Q: The target is an ADF-H domain-containing protein from Oikopleura dioica.

Its sequence is: MAMSGVKVNDACIKQWEALKSKKIKACNFKLSDNMKEIIVCEDSIIASGSDSAWKTWTANLPDNECRYGIYDVEMKIDMGAGLPQGTRTKLTFVVWAPSTASIKQKMVSASSKDALKKKFDGVQVEWQLTGRDELEASDRISDLSSLPDIRTSGSGIIAFEGIQA

The starting minibinder is: SNPADKRKVSAREMALLMRAYSPFKSFLRRVEEGEAGDPEARFRETMRSIRRIFPGMDELLRLFLNIMEEELDEFREYMREKARQ

A model of the two together, with the target as the first chain:
């Protein structure tokens, strides 16, 4: 009997390892229909090297349901002083909790976040997002620019996932 | 699907519902794990704690309980099965 807590399906952990090893660029997870399990959204898996990954991944986020996501975010940094531009990547964990999602989804999703995240060794950035305005590249760049290793790198982020700042 | 679950709530009301969910989830986990003692007494204690989260907000408390009705039914069924053993 499983009346309490949310179980993390082992396939979620396999996708996290695939992200770390650069086999995938991103994928999403969701609560199962009975809310007893966190499962992979199979149709959300984006292979490494995919064109327009950010556009594809954000299109996979529903307007009225919660998701968790993992994304290997890539930035180009202006290093200044005539130097070649730098590349930085961040292993990012996302909680998508849109305002129009059901109350129970939002409660259970928020409460289960730590159980999922603790399976994901090496998360570098965490985002809590509630609306599509927060998915704009400018919003994500603003958030990433506050990170210590980004804030001190040159003149800042010039591209986010191939999208010019 | 539960129509109470689709009720529009403010950000403050949502925060209170999430605060109530934590002790409720902990209670269910302890019952599932077979913690020693009387689960019905622990249920009553848990409900007292949840009630204190909603002082003067009986409607919001009722909303929480309606949203959690499946879990409450599962607990009642668990207790009935235990009584038969």
């Amino acid at each position: 009997m499983a009346m309490s807590g949310v179980k993390v399906n082992d396939a979620c952990i396999k996708q996290w390892e695939a992200l770390k090893s650069k086999k995938i660029k991103a994928c999403n997870f969701k609560l199962s229909d009975n809310m007893k399990e966190i499962i992979v959204c199979e149709d959300s898996i984006i292979a490494s090297g995919s064109d327009s990954a950010w556009k594809t991944w954000t299109a996979n986020l529903p307007d009225n349901e919660c998701r968790y996501g993992i994304y290997d975010v890539e930035m180009k940094i202006d290093m200044g002083a005539g130097l070649p531009q730098g590349t930085r990547t961040k292993l990012t964990f996302v909680v998508w909790a849109p305002s129009t999602a059901s109350i129970k989804q939002k409660m259970v999703s928020a409460s289960s976040k730590d159980a999922l995240k603790k399976k994901f060794d090496g998360v570098q950035v965490e985002w809590q997002l509630t609306g599509r305005d927060e998915l704009e590249a400018s919003d994500r760049i603003s958030d990433l620019s506050s990170l210590p290793d980004i804030r001190t790198s040159g003149s800042g982020i010039i591209a986010f996932e191939g999208i010019q700042a | 699907s539960n129509p109470a679950d689709k009720r529009k709530v403010s950000a403050r009301e949502m925060a209170l519902l999430m605060r109530a969910y934590s002790p409720f989830k902990s209670f269910l986990r302890r019952v599932e794990e077979g913690e020693a003692g009387d689960p019905e007494a622990r249920f009553r204690e848990t409900m007292r704690s949840i009630r204190r989260i909603f002082p003067g907000m009986d409607e919001l408390l009722r909303l929480f309980l309606n949203i959690m009705e499946e879990e409450l039914d599962e607990f009642r069924e668990y207790m009935r099965e235990k009584a038969r053993q």

A: Every structure and outcome here is a computed prediction, with nothing measured in a laboratory.

Q: The first step makes Ile67→Met, Glu74→Gln and Tyr78→Met in the binder's third helix. What happens?

A: Binding is predicted to be impaired. Met67 adds contact with target Met107, but neutral Gln74 cannot keep the salt bridge to target Lys36, and Met78 leaves target Met1 and Met3. Binder Asp5 also loses its hydrogen bonds to target Ser102 and Ile103. The starting design remains the reference, the best so far.

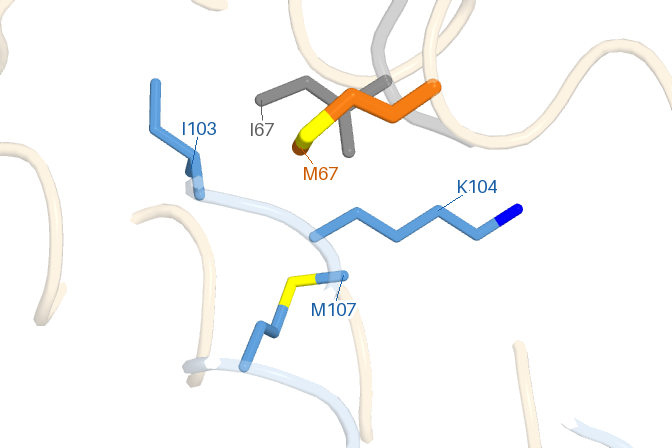
Ile67→Met beside target Ile103, Lys104 and Met107, with the old side chain gray, the new one orange and target residues blue. The close-ups each come from a single predicted structure, whose polar contacts are dashed; only those that persist from model to model count as bonds in the text.

Q: What about Leu63→Tyr, Met68→Tyr and Glu74→Asp, in the same helix?

A: Predicted binding is greatly reduced. Tyr63 meets target Ile103 more fully, and Tyr68 adds target Met107 to its Lys104 contact. However, Asp74 loses the salt bridge, perhaps because it is shorter, and binder Asp5 sheds the same hydrogen bonds.

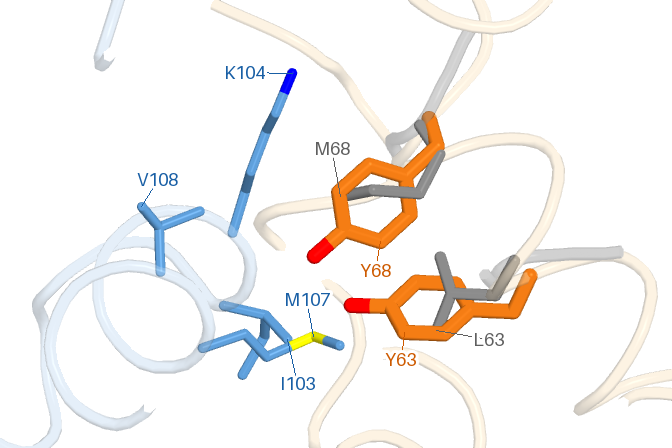
Met68→Tyr and Leu63→Tyr with target Ile103, Lys104, Met107 and Val108.

Q: And Lys6→Tyr in the opening loop, Ser22→Tyr in the first helix and Ile67→Ala?

A: These are predicted to be helpful, and the design becomes the reference. Lys6 only grazed target Ser102, whereas Tyr6 lies against Ala101 and Ser102. Tyr22 reaches target Ser111, where serine had no steady contact. Ala67 keeps target Lys104 but releases Ile103, which binder Asp5 and Leu63 now engage. The rings may add useful surface while alanine makes room, though no change is tested alone.

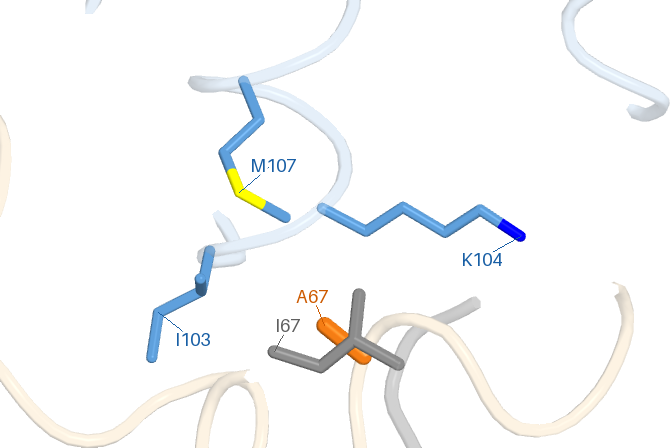
Ile67→Ala with target Ile103, Lys104 and Met107.

Q: How do Lys8→His in the loop, Val31→Met in the first helix and Leu63→Tyr fare?

A: They are predicted to be very harmful, leaving no reliable binding arrangement to inspect. Lys8 and Val31 had little or no target contact, while Leu63 sat against target Ile103. A bulky ring might crowd that spot, but the cause is uncertain.

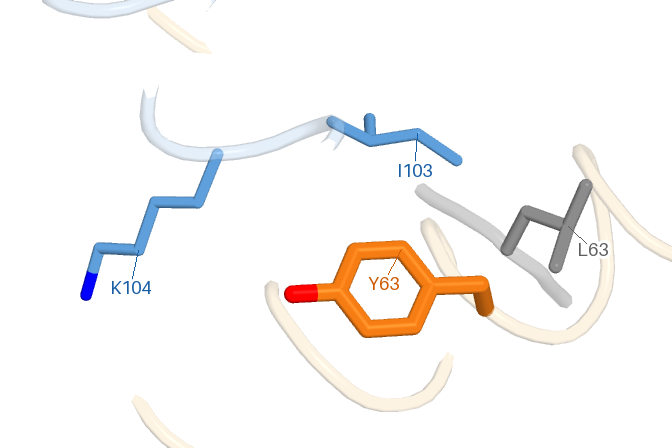
Leu63→Tyr near target Ile103 and Lys104, with the variant overlaid on the reference's pose.

Q: What comes of Lys25→Leu in the first helix, with Met68→Val and Glu71→Leu in the third?

A: Predicted binding is improved, making this the new reference. Leu25 trades a faint contact with target Ser111 for a fuller one with Ser4. Leu71 gives up a salt bridge to target Lys104 and settles against Met3, a natural partner for a hydrophobic side chain. Val68 leaves Lys104 and just brushes target Met107, which binder Ala67 now contacts. Binder Glu70 still pairs with Lys104, which may make Glu71's charge dispensable.

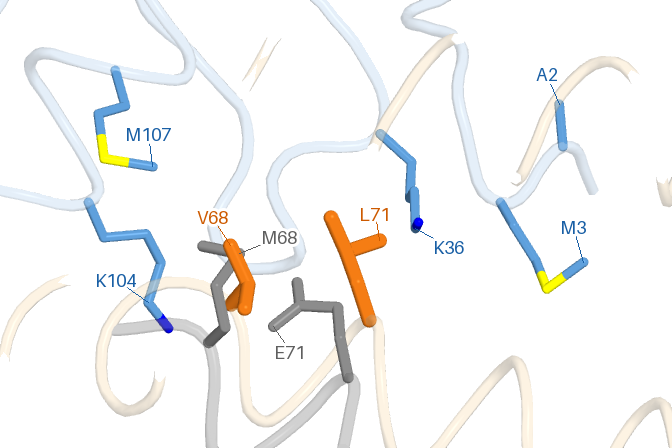
Glu71→Leu and Met68→Val with target Ala2, Met3, Lys36, Lys104 and Met107.

Q: What do Tyr6→Phe, Tyr21→Glu and Glu70→Val do?

A: They are predicted to impair binding severely, and no dependable complex emerges. Tyr21, in the first helix, covered target Met107, Val108 and Ser111, a largely nonpolar patch probably ill suited to glutamate. Valine cannot replace Glu70's salt bridge to target Lys104, and Phe6 removes a hydroxyl from the ring beside target Ser102. Any of these could contribute.

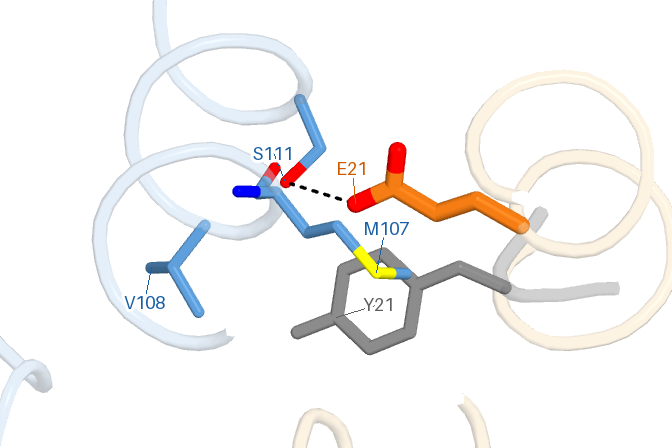
Tyr21→Glu with target Met107, Val108 and Ser111.

Q: Suppose the changes are Tyr6→Thr, Lys8→Thr and Tyr21→Phe?

A: Predicted binding is sharply reduced. Phe21 keeps target Met107 but loses Val108 and Ser111, hinting that tyrosine's hydroxyl helps position the ring. Thr8 remains marginal, Thr6 has no steady contact, and binder Asp5 loses hydrogen bonds to target Ser102, Ile103 and Lys104. New contacts elsewhere, including binder Ala11 with target Thr130, apparently do not compensate.

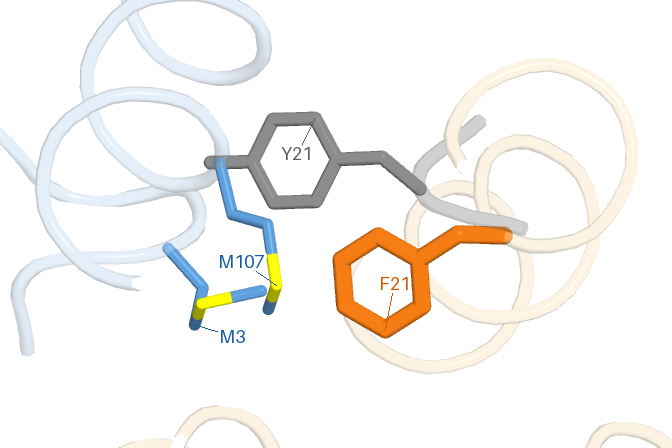
Tyr21→Phe near target Met3 and Met107, with the old binder overlaid on the new pose.

Q: How about Met18→Thr and Leu28→Trp in the first helix, plus Glu74→Trp?

A: The set is predicted to be very harmful. Met18 spanned target Met107, Ala110 and Ser111, which the shorter threonine only skims. Trp28 keeps leucine's contact with target Met3, but Trp74 loses both Met3 and the Lys36 salt bridge. Binder Tyr78 also leaves Met3, suggesting that large rings disturb the fit around it.

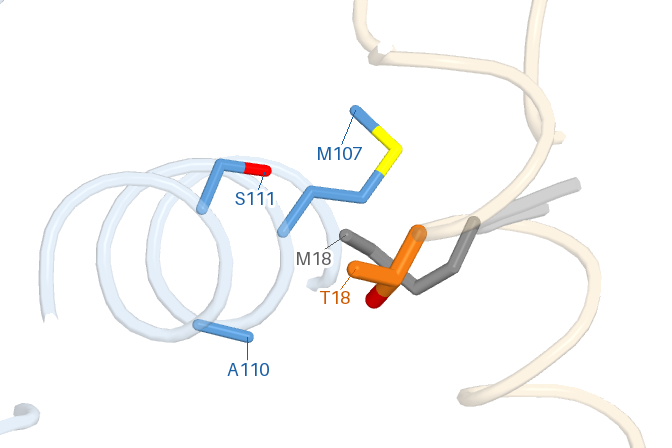
Met18→Thr with target Met107, Ala110 and Ser111.

Q: And Leu17→Met, Leu28→Ala and Glu32→Val, all in the first helix?

A: Binding is predicted to be strongly impaired, with no trustworthy placement of the binder. Leu17 had only light contacts, but Leu28 rested against target Met3, and Glu32 hydrogen-bonded to Met3's backbone and to target Ser4. Alanine offers less surface and valine's side chain cannot form hydrogen bonds, so the hold on the target's N-terminus plausibly suffers.

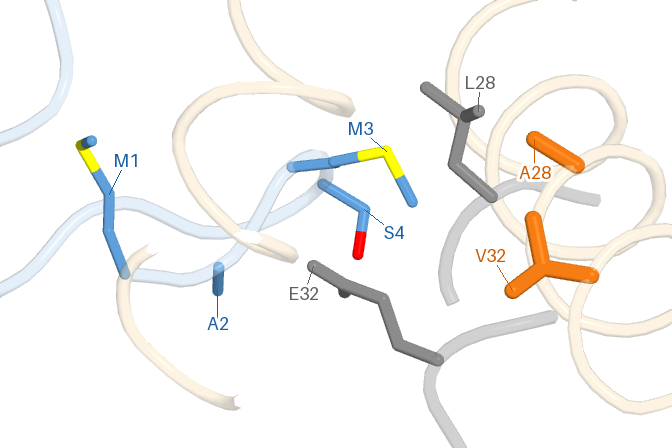
Glu32→Val and Leu28→Ala near target Met1, Ala2, Met3 and Ser4, with the variant overlaid on the reference's pose.

Q: What follows from Leu28→Phe and Glu32→Asp, with Phe75→Ile in the third helix?

A: Predicted binding is much reduced. Phe28 adds target Ser4 to its Met3 contact, but Asp32 loses glutamate's hydrogen bonds and scarcely reaches target Ala2. Ile75 drops a faint Met3 contact, while binder Leu25 leaves Ser4 and binder Tyr78 leaves Met3. The larger ring and shorter acid may together unsettle this region.

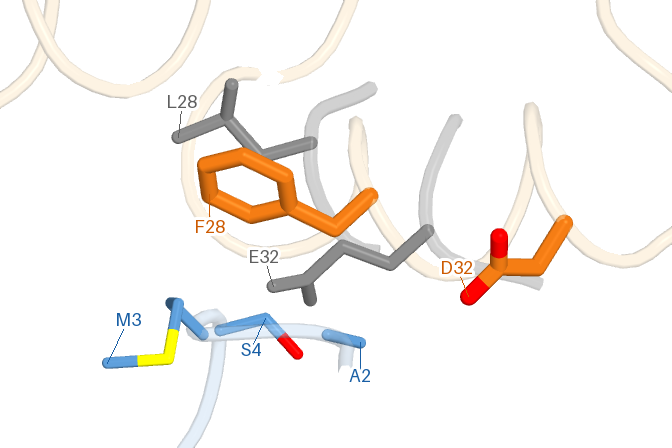
Glu32→Asp and Leu28→Phe near target Ala2, Met3 and Ser4, with the old binder overlaid on the new pose.

Q: What if Tyr6→Thr and Lys8→Thr come with Met18→Leu?

A: That is predicted to be harmful. Leu18 holds target Met107 and Ala110 but misses Ser111, perhaps lacking methionine's reach. Thr8 stays peripheral, Thr6 loses target Ser102, and binder Asp5 loses hydrogen bonds to Ser102 and target Lys104. Both designs with these threonines disturb Asp5, suggesting that the pair alters how the loop sits.

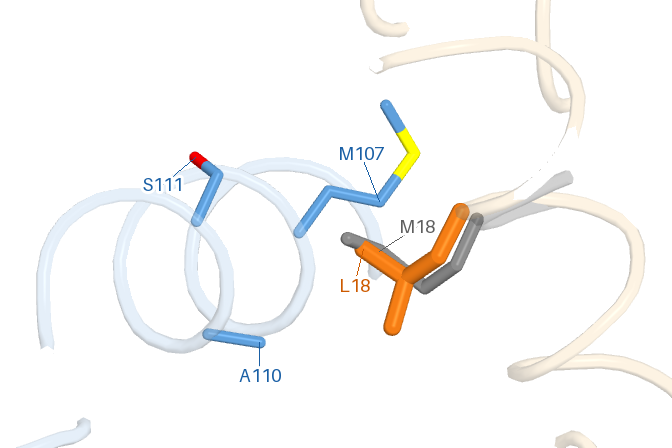
Met18→Leu with target Met107, Ala110 and Ser111.

Q: What is the effect of Asp5→Gln, Arg29→Gln in the first helix and Val68→Lys?

A: They are predicted to impair binding greatly, and the complex cannot be modelled with confidence. Asp5 hydrogen-bonded to target Ser102 and the backbones of Ile103 and Lys104, a geometry that longer, neutral glutamine may not reproduce. Arg29 and Val68 had only slight contacts, although Lys68 could bring an unfavorable positive charge near target Lys104.

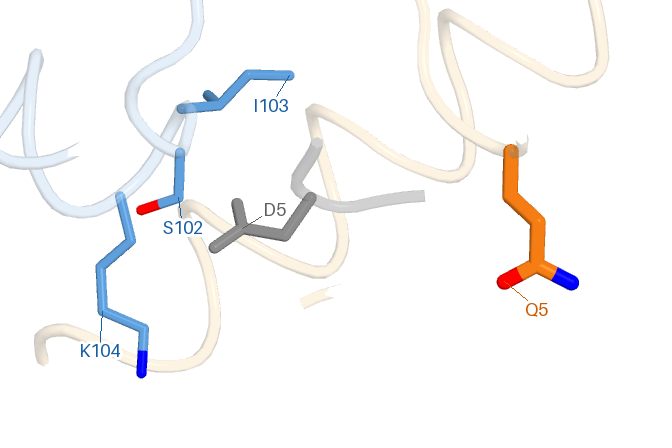
Asp5→Gln near target Ser102, Ile103 and Lys104, with the variant overlaid on the reference's pose.

Q: And Met18→Phe, Glu32→Asp and Leu63→Phe?

A: These are predicted to be highly harmful, with no credible bound arrangement. Rigid rings replace flexible Met18, beside target Met107, Ala110 and Ser111, and Leu63, beside target Ile103, while the acid facing target Ser4 is shortened. Crowding is plausible, since every design with a ring at 63 fares badly, but other changes always accompany it.

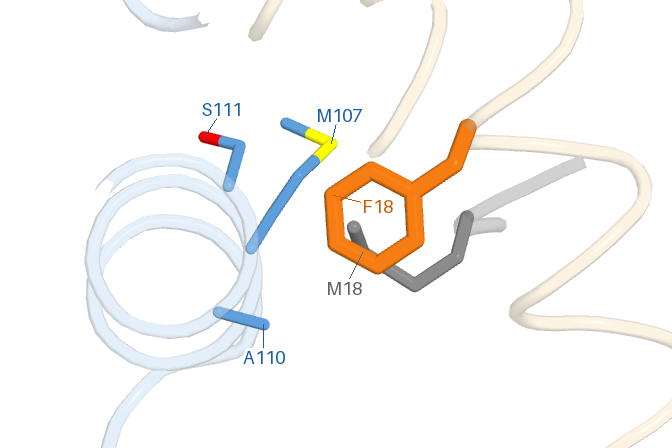
Met18→Phe with target Met107, Ala110 and Ser111.

Q: How does Glu32→Asp do alongside Ala67→Val and Glu74→Leu?

A: Predicted binding is reduced. Here Asp32 keeps the hydrogen bonds to target Met3 and Ser4, so aspartate can reach them. Val67 retains alanine's contacts with target Lys104 and Met107. Leu74 still touches Met3 but forfeits the salt bridge to target Lys36, and binder Leu25 leaves Ser4. Those losses may outweigh the nonpolar contacts gained elsewhere.

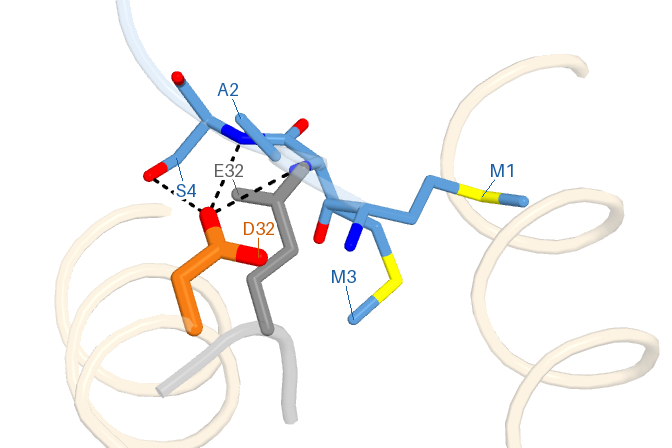
Glu32→Asp with target Met1, Ala2, Met3 and Ser4.

Q: What about Leu25→Tyr, Leu28→Phe and Ala67→Glu?

A: Binding is predicted to be severely impaired, and the binder finds no convincing position. The leucines lay against target Ser4 and Met3, where rings may be too bulky. Glutamate might seem suited to target Lys104, but Ala67 also touched Met107, and that spot may not accommodate a long, charged side chain.

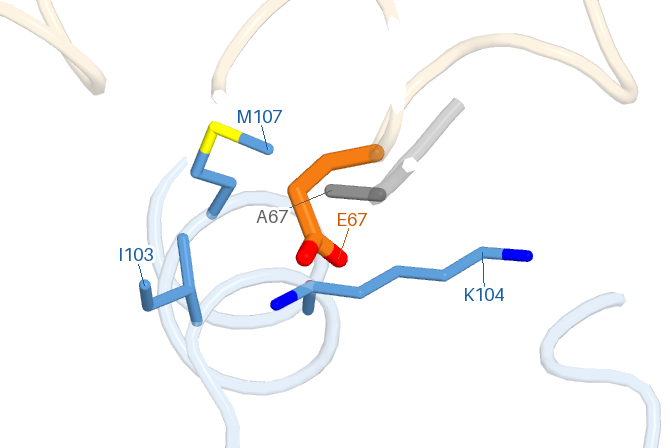
Ala67→Glu with target Ile103, Lys104 and Met107.

Q: Which design is best overall?

A: It is the reference from the fifth step, carrying Lys6→Tyr, Ser22→Tyr, Lys25→Leu, Ile67→Ala, Met68→Val and Glu71→Leu. Its interface is modelled confidently, and predicted binding is improved over the start.

Its sequence is: SNPADYRKVSAREMALLMRAYYPFLSFLRRVEEGEAGDPEARFRETMRSIRRIFPGMDELLRLFLNAVEELLDEFREYMREKARQ

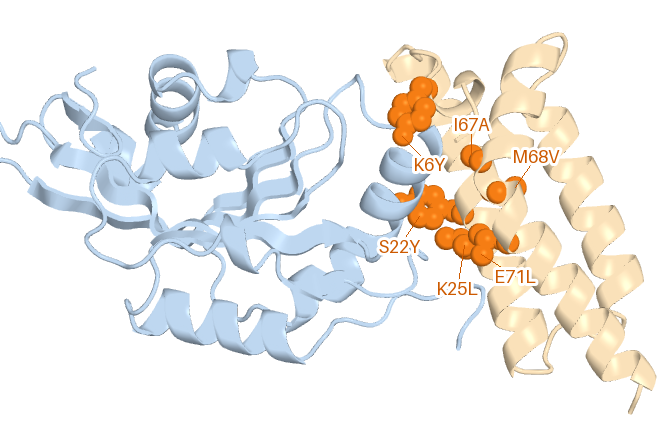
The whole final complex, with the target pale blue, the binder pale orange and side chains that differ from the start as orange spheres.

Q: What does this target want from a binder?

A: The predictions favor covering two regions, though changes always come in groups, so individual preferences are inferences. Along the target's helical stretch from Ile103 to Ser111, they favor flexible Met18, tyrosines at 21 and 22, nonpolar Val9, Met14, Leu63 and Phe64, and a small residue at 67. Binder Asp5 supplies hydrogen bonds where that stretch begins, with Tyr6 alongside.

Around target Met3 and Ser4, they favor leucines at binder positions 25, 28 and 71, Tyr78 against Met3, and Glu32 for hydrogen bonding. Binder Glu70 and Glu74 provide salt bridges to target Lys104 and Lys36.

They disfavor rings at 18, 28 and 63, shortening Met18, adding charge at 21 or 67, and replacing Asp5 or Glu74. Extra contact alone is a poor guide, since several designs gain it while losing hydrogen bonds or salt bridges, and their predicted binding is reduced.